Side-chain swaps in an antibody Fv against an archaeal helix-turn-helix protein

A helical tyrosine, flanked by charged side chains, is the most distinctive residue of the site considered here. It belongs to the target, a helix-turn-helix type 11 domain-containing protein from Archaea. However plausible they seem, the structures and binding effects described are computed, not measured.

Target sequence: MGFENLSKLERQLYEYIKRNDFVTTPWSTARAAQHLGVSREEVYKALAKLTKEIRDNIWIFYHDGALRVVAE

Starting Fv: VH: QVQLVQSGAEVKKPGASVKVSCKASGYNFSLYPMHWVRQAPGQGLEWMGYIFPILELRNYHQNFKDRVTMTRDTSISTAYMELSRLRSDDTAVYYCARPQSDDDIDKGLAPWGQGTTVTVSS VL: DIVMSQSPSSLSASVGDRVTITCKSSQSVYDPLNKKNLLAWYQQKPGKSPKLLIYWASTRASGVPDRFSGSGSGTDFTLTISSLQPEDFATYYCQQYYNGQTFGQGTKLEIK

Folding the sequences together gives this model.
Amino acid sequence: MGFENLSKLERQLYEYIKRNDFVTTPWSTARAAQHLGVSREEVYKALAKLTKEIRDNIWIFYHDGALRVVAE
Amino acid sequence: QVQLVQSGAEVKKPGASVKVSCKASGYNFSLYPMHWVRQAPGQGLEWMGYIFPILELRNYHQNFKDRVTMTRDTSISTAYMELSRLRSDDTAVYYCARPQSDDDIDKGLAPWGQGTTVTVSS
Amino acid sequence: DIVMSQSPSSLSASVGDRVTITCKSSQSVYDPLNKKNLLAWYQQKPGKSPKLLIYWASTRASGVPDRFSGSGSGTDFTLTISSLQPEDFATYYCQQYYNGQTFGQGTKLEIK
Repeated sequence: MGFENLSKLERQLYEYIKRNDFVTTPWSTARAAQHLGVSREEVYKALAKLTKEIRDNIWIFYHDGALRVVAE
Repeated sequence: QVQLVQSGAEVKKPGASVKVSCKASGYNFSLYPMHWVRQAPGQGLEWMGYIFPILELRNYHQNFKDRVTMTRDTSISTAYMELSRLRSDDTAVYYCARPQSDDDIDKGLAPWGQGTTVTVSS
Repeated sequence: DIVMSQSPSSLSASVGDRVTITCKSSQSVYDPLNKKNLLAWYQQKPGKSPKLLIYWASTRASGVPDRFSGSGSGTDFTLTISSLQPEDFATYYCQQYYNGQTFGQGTKLEIK
């Protein structure tokens, strides 16, 4: 299952996460939505898909009052 | 209009478990965290944790981490909080509450459910 | 946990009085990225759910009368009711949501 099951948007989101340090800088769904030209709902759905399809390559967790997101 | 409607009062014996439901309407349930807060008789508010439905993300307060399970059923827009190994000091009103917006910048909790009284007595 | 300490525990006041309730946190609740103090105030009447009054320390929630105001920064916060009304009889809670979630112990406001 893995990367081949991702849509174009989901791959773009993965690359956005991978290129940035969203552990030091808290995750913002609104900033990701603006960057990708989509709604916050679409970003959340894409994040959910990434955690299911490429679980070993993405982590989402809560730390110091904010979401943190890591991609390998 | 956004509404949170909780399940009815429960009476339990020590050692049992309770599962409280919170049915949401008037908004996209999956996109907002659902918080659980309890209040013992004559006491203040105590945050227990939240579940973020679309991400399946759970964050529990340390005091409840070993005994609480928060789940959801997105098909019926319902969140659940289950507390196991109940003690008499778990007697409280249990509230669900939603953040004011789905923005990552937290704007406090509104609305709140009406509360569910759980009484733990032998 | 960030500890939230409210003062006073209770007070009595007359209709028309100016009332001030304070809340101190054991650590700063200021988020420098978003430039907001992640601090809220709630009103709770007996037998009812809490009602959000103030978020971001000083922003009134929708439908909250302008006699309610919040102020403060970092660790020291104040809720002010500029002219107390009979319907303001309640318990008031502060809450930080910067790191985890914690509520103050509450301030019971009784109207003389």

Binder residues are marked HC (heavy chain) or LC (light chain), and unmarked residues are the target's. Numbering runs sequentially along each chain.

(1) The first candidate makes the swaps HC I54L/A110N in the starting design. HC I54, in CDR-H2, rests against target Y44 and K45, while HC A110, in CDR-H3, has no steady contact. The pair is predicted to be harmful. No reliable pose emerges, and neither swap can be blamed alone.

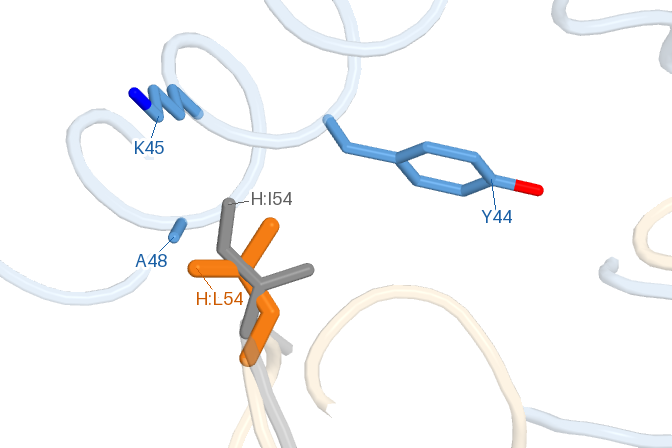
HC I54L beside target Y44, K45 and A48, with the old side chain gray, the new one orange and the target's residues blue. Here and below, any dashes link polar atoms that lie close in one sampled model; the text follows the consensus of the predictions, so the two can differ.

(2) HC L31R/Y50W replaces a CDR-H1 leucine lying against E41 and Y44 and a CDR-H2 tyrosine touching Y62. The calculation strongly disfavors this candidate and cannot place it with confidence. Both new side chains are larger, so crowding is one possible cause.

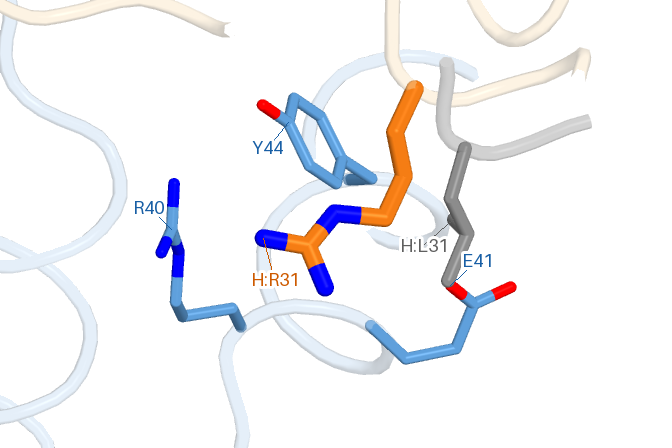
HC L31R with target R40, E41 and Y44.

(3) HC E56W/L57I/N59L alters CDR-H2, where the glutamate forms a salt bridge with K52, the leucine grazes I60, F61 and L67, and the asparagine grazes Y62. Binding is predicted to be much weaker. The pose is uncertain, but tryptophan cannot keep the salt bridge, which may contribute.

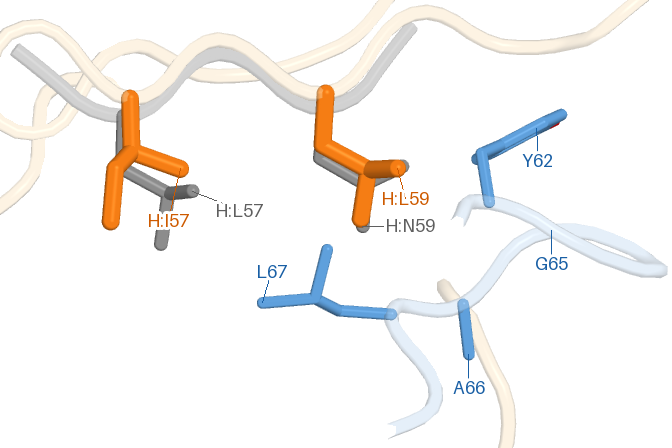
HC L57I/N59L near target Y62, G65, A66 and L67, with the old binder laid onto the new pose.

(4) HC F52L is combined with LC Q101F. The CDR-H2 phenylalanine sits against Y44, and the CDR-L3 glutamine only just reaches Y62. The swaps are predicted to destabilize the complex. Losing an aromatic partner for Y44 could matter, although there is no dependable structure to show it.

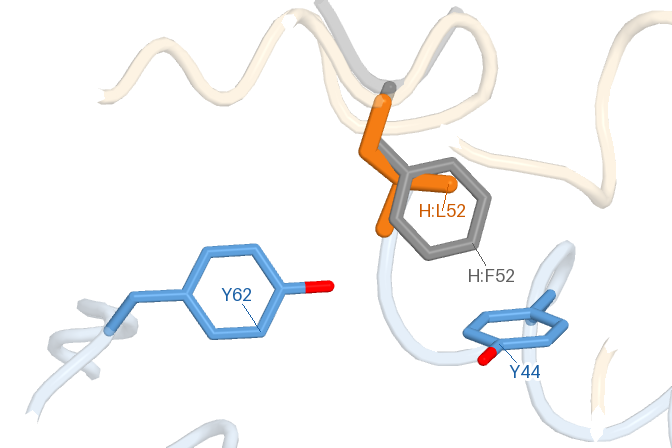
HC F52L with target Y44 and Y62.

(5) HC I54L, at the contact with Y44 and K45, is now paired with LC N34F, at a CDR-L1 position without a steady partner. This candidate is expected to reduce affinity sharply, and its placement is unresolved. Both candidates carrying HC I54L fare poorly, which suggests, without proving, a preference for the β-branched isoleucine.

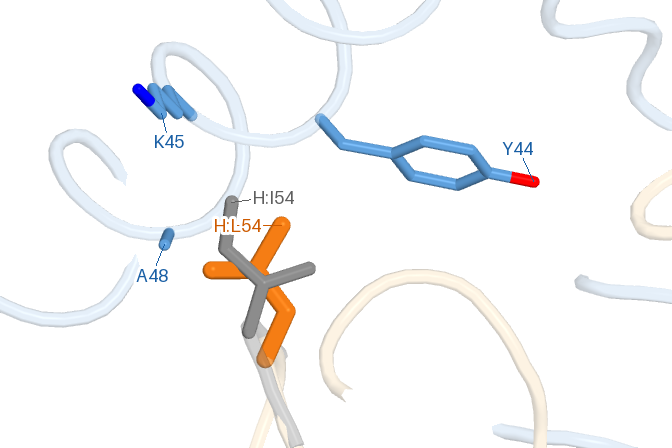
HC I54L with target Y44, K45 and A48.

(6) LC N34Y alone puts a tyrosine at that unengaged CDR-L1 position. It is predicted to be harmless but brings no clear gain, so the starting design remains the running best. The ring brushes W27 and S28, perhaps too lightly to matter, and a new salt bridge from HC D103 to R40 yields no net benefit.

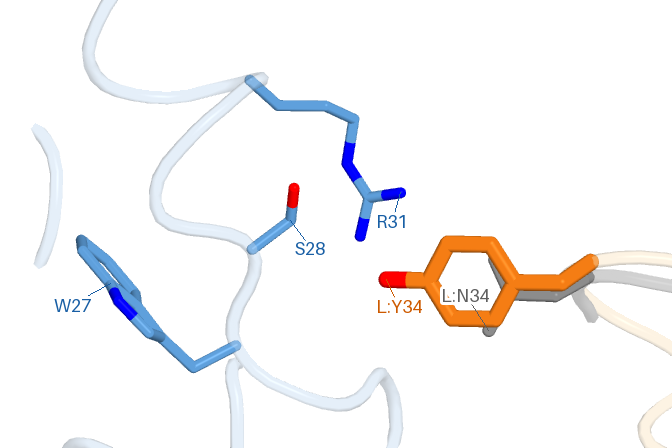
LC N34Y with target W27, S28 and R31.

(7) HC L31N/L57I changes the leucine against E41 and Y44 and the leucine skimming I60, F61 and L67. The candidate is predicted to bind far more weakly. No trustworthy pose is obtained; polar asparagine may cover Y44 poorly, or isoleucine may fit badly against the target's strands.

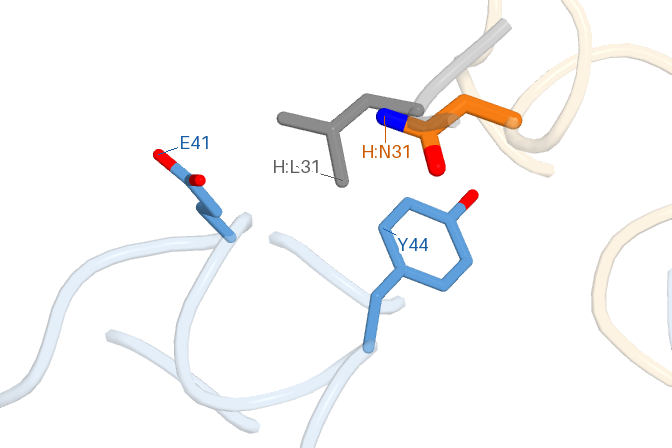
HC L31N with target E41 and Y44.

(8) HC F52M and LC N99D replace the ring on Y44 and a CDR-L3 asparagine in marginal contact with D64 and G65. The calculation disfavors the pair and leaves the geometry unsettled. Flexible methionine may be a poor substitute for a flat ring, and the new carboxylate could repel D64.

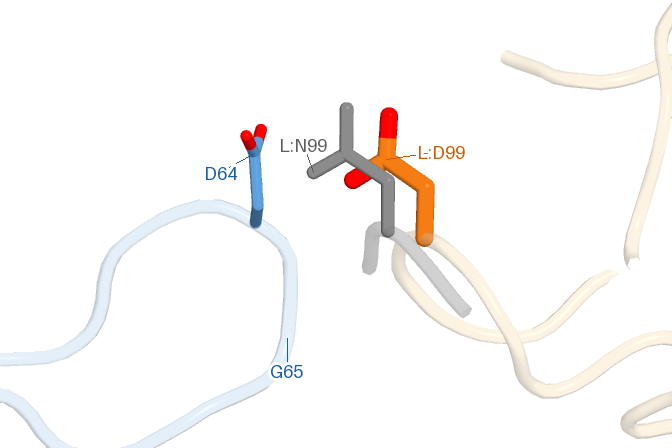
LC N99D with target D64 and G65.

(9) LC D31S exchanges a CDR-L1 aspartate, which has no steady contact, for a small neutral residue. The swap is predicted to stabilize the complex greatly and becomes the running best. The serine settles against D64, while HC L57 gains contact with Y62 and LC L33 with R68. Removing a negative charge probably lets the loop approach the acidic D64.

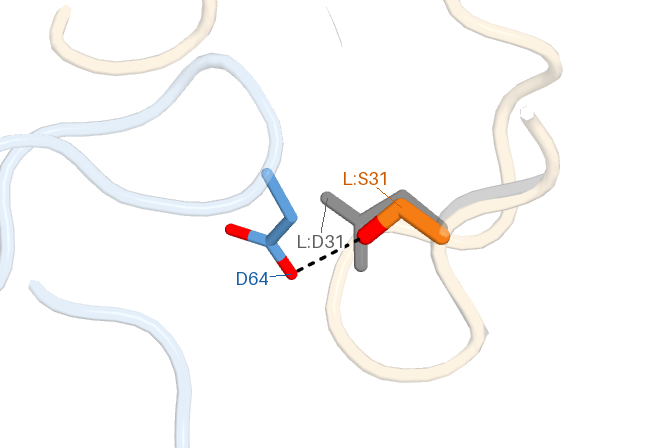
LC D31S near target D64, with the old binder laid onto the new pose.

(10) With that serine in place, HC D106E lengthens a CDR-H3 aspartate that touches G65 and shares a backbone hydrogen bond with it. Predicted binding is essentially unchanged, and the swap is not kept. Glutamate preserves both interactions and reaches Y62, but LC S31 leaves D64 and LC L33 leaves T25 and R68, so gains and losses may cancel.

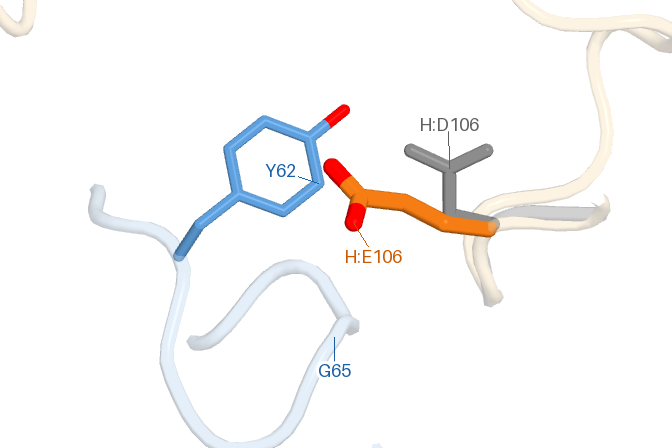
HC D106E with target Y62 and G65.

(11) HC D106R comes with LC S31V/L33I. Beforehand, the aspartate bonds to G65 through its backbone, the serine touches D64, and the leucine lies across T24, T25, P26 and R68. The set is expected to reduce affinity. Arginine touches Y62 instead of G65, valine finds no steady partner, and isoleucine keeps only P26. This thinner CDR-L1 contact may outweigh gains elsewhere, including a backbone bond from LC Y98 to G65.

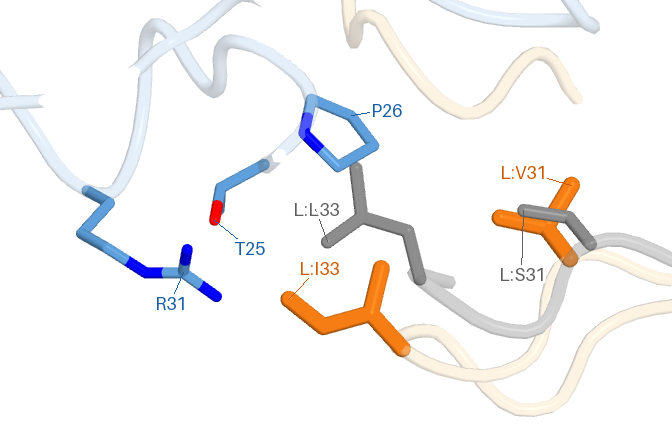
LC S31V/L33I near target T25, P26 and R31, with the old binder laid onto the new pose.

(12) HC I54P/D102G replaces the isoleucine on Y44 and K45 and a CDR-H3 aspartate that holds R40 by a salt bridge and a backbone hydrogen bond. The change is predicted to be very harmful, and no convincing arrangement is found. Glycine cannot pair with the arginine's charge, and either swap could disturb its loop's conformation.

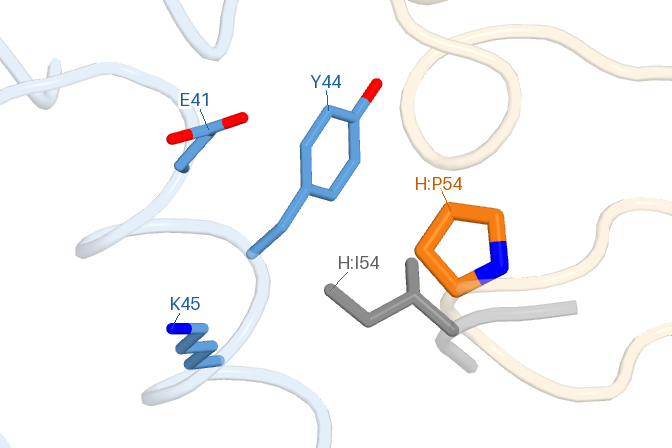
HC I54P with target E41, Y44 and K45.

(13) HC P33M replaces a CDR-H1 proline resting on Y62. Weaker binding is predicted. Methionine still meets Y62, but HC L57 loses that residue, HC D104 loses W27, and LC S31 loses D64. The compact, rigid proline may help the surrounding loops to seat.

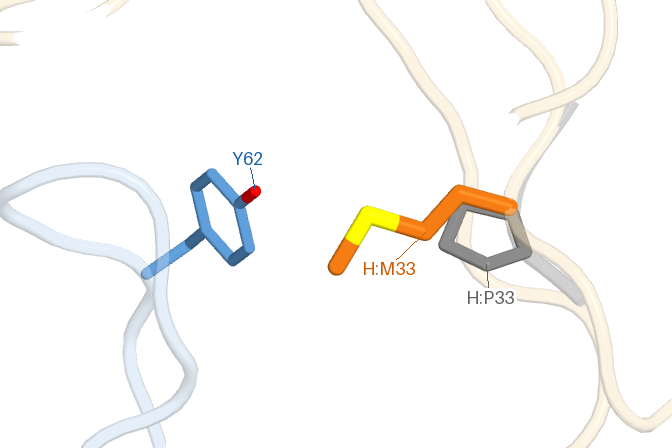
HC P33M with target Y62.

(14) HC N28R/I105D changes a CDR-H1 asparagine hydrogen-bonded to E41 and a CDR-H3 isoleucine grazing G65 and A66. The pair is strongly disfavored by the calculation. Arginine forms a salt bridge with E41, yet the aspartate has no steady contact, HC D102 loses its backbone bond to R40, and HC L57 and HC D104 lose Y62 and W27, respectively. Another charge in the already acidic CDR-H3 may unsettle it.

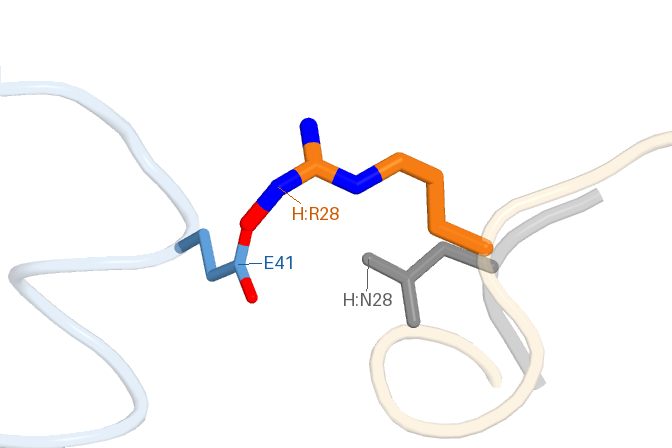
HC N28R with target E41.

(15) HC F52L is tested alone, at a point where the phenylalanine touches both Y44 and Y62. It is predicted to destabilize the complex severely. No credible pose results, but the loss can now be assigned to this position. Together with the earlier leucine and methionine candidates, it suggests that these tyrosines need an aromatic partner.

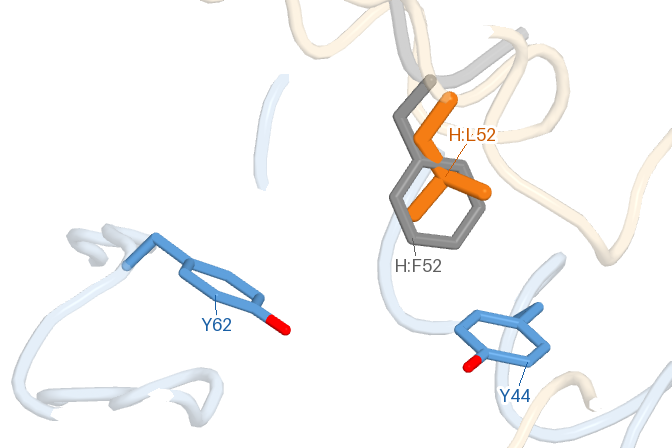
HC F52L beside target Y44 and Y62.

(16) HC Y50L is joined by LC N34Y. The old tyrosine touches Y62, and the asparagine now skims P26, D64 and A66. Predicted to bind more tightly, this candidate becomes the running best. Leucine keeps Y62, the new tyrosine brushes W27 and S28, and the pose shifts: HC F52 gains L67, HC L57 gains I60, and HC N59 gains Y62. Closer packing on the strands may outweigh the lost K52 salt bridge and hydrogen bonds to E41 and R40. LC N34Y was neutral earlier, but in a different background, so the credit remains shared.

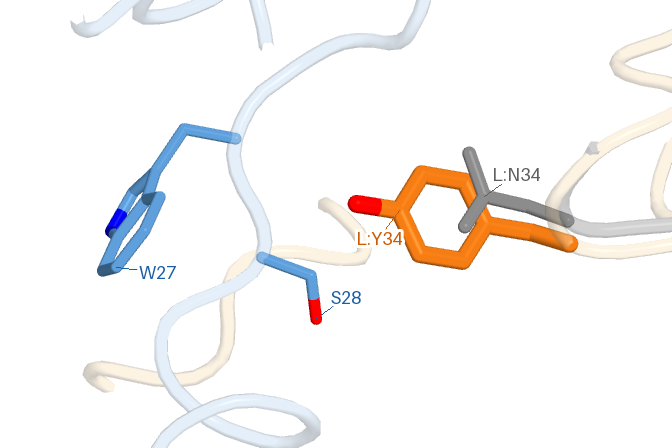
LC N34Y near target W27 and S28, with the old binder laid onto the new pose.

(17) HC L55F/D106E is combined with LC V29I. The CDR-H2 leucine contacts L47, A48 and I60, whereas the aspartate and the CDR-L1 valine have no steady partners in this pose. The set is predicted to be helpful and is carried forward. Phenylalanine keeps the leucine's contacts and adds Y44, while the other new residues remain unengaged. HC D102 also comes against Y44, and HC D104 loses a hydrogen bond to T29. Better filling of the hydrophobic patch between helix and strand is a likely reason, though no candidate isolates it.

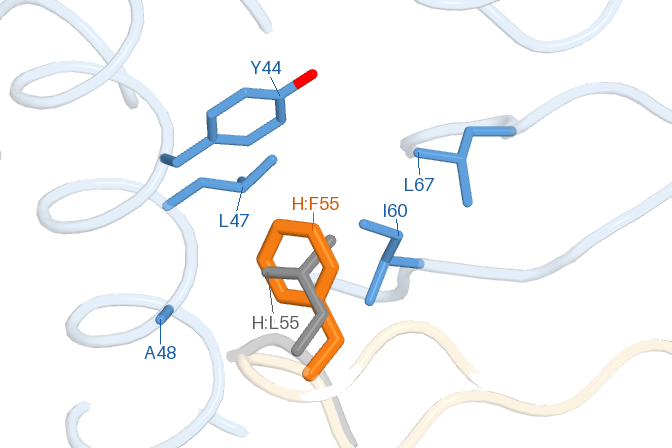
HC L55F with target Y44, L47, A48, I60 and L67.

(18) HC L31G/D102I replaces the leucine on E41 and Y44 and the aspartate that pairs with R40 and contacts Y44. A large drop in affinity is expected. Glycine scarcely reaches Y44, and isoleucine makes no steady contact. Although HC D103 takes up a salt bridge with R40, this apparently cannot compensate for the lost contacts around Y44 and the loosening of HC D104 from T29 and A30.

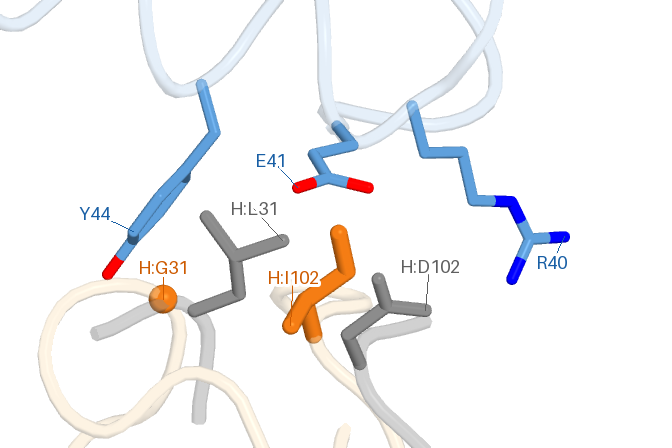
HC L31G/D102I with target R40, E41 and Y44.

The best design overall is candidate 17, which carries HC Y50L/L55F/D106E and LC V29I/D31S/N34Y. Its interface is modelled with confidence, and it is predicted to bind far more tightly than the starting Fv.

Final Fv: VH: QVQLVQSGAEVKKPGASVKVSCKASGYNFSLYPMHWVRQAPGQGLEWMGLIFPIFELRNYHQNFKDRVTMTRDTSISTAYMELSRLRSDDTAVYYCARPQSDDDIEKGLAPWGQGTTVTVSS VL: DIVMSQSPSSLSASVGDRVTITCKSSQSIYSPLYKKNLLAWYQQKPGKSPKLLIYWASTRASGVPDRFSGSGSGTDFTLTISSLQPEDFATYYCQQYYNGQTFGQGTKLEIK

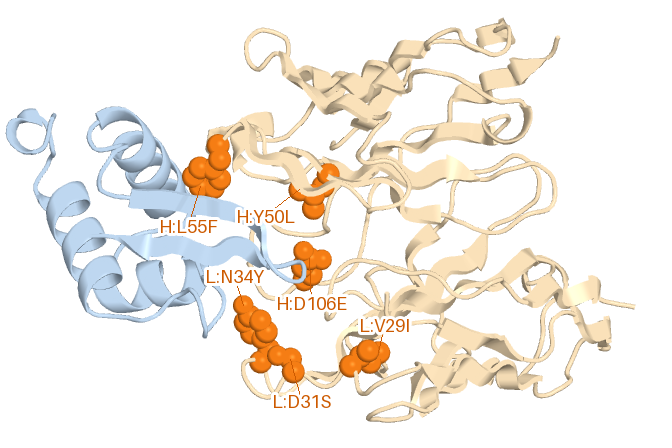
The final complex, with the target pale blue, the binder pale orange and side chains that differ from the start as orange spheres.

The predictions favor a binder that surrounds target Y44 and the neighboring strands with hydrophobic side chains. These are leucine at HC 31, isoleucine at HC 54, and phenylalanine at HC 52 and HC 55, with the clearest evidence at HC 52. Around Y62 they favor proline at HC 33 and, less certainly, leucines at HC 50 and HC 57. At the polar edge, the favored design keeps HC D102 paired with R40 and HC D104 bonded to the backbone of T29 and A30. In the light chain, it has a small neutral residue at LC 31 and a leucine at LC 33 against P26. The predictions argue against acidic light-chain residues near D64, aliphatic replacements for HC F52, and combinations that strip side chains from Y44 and R40.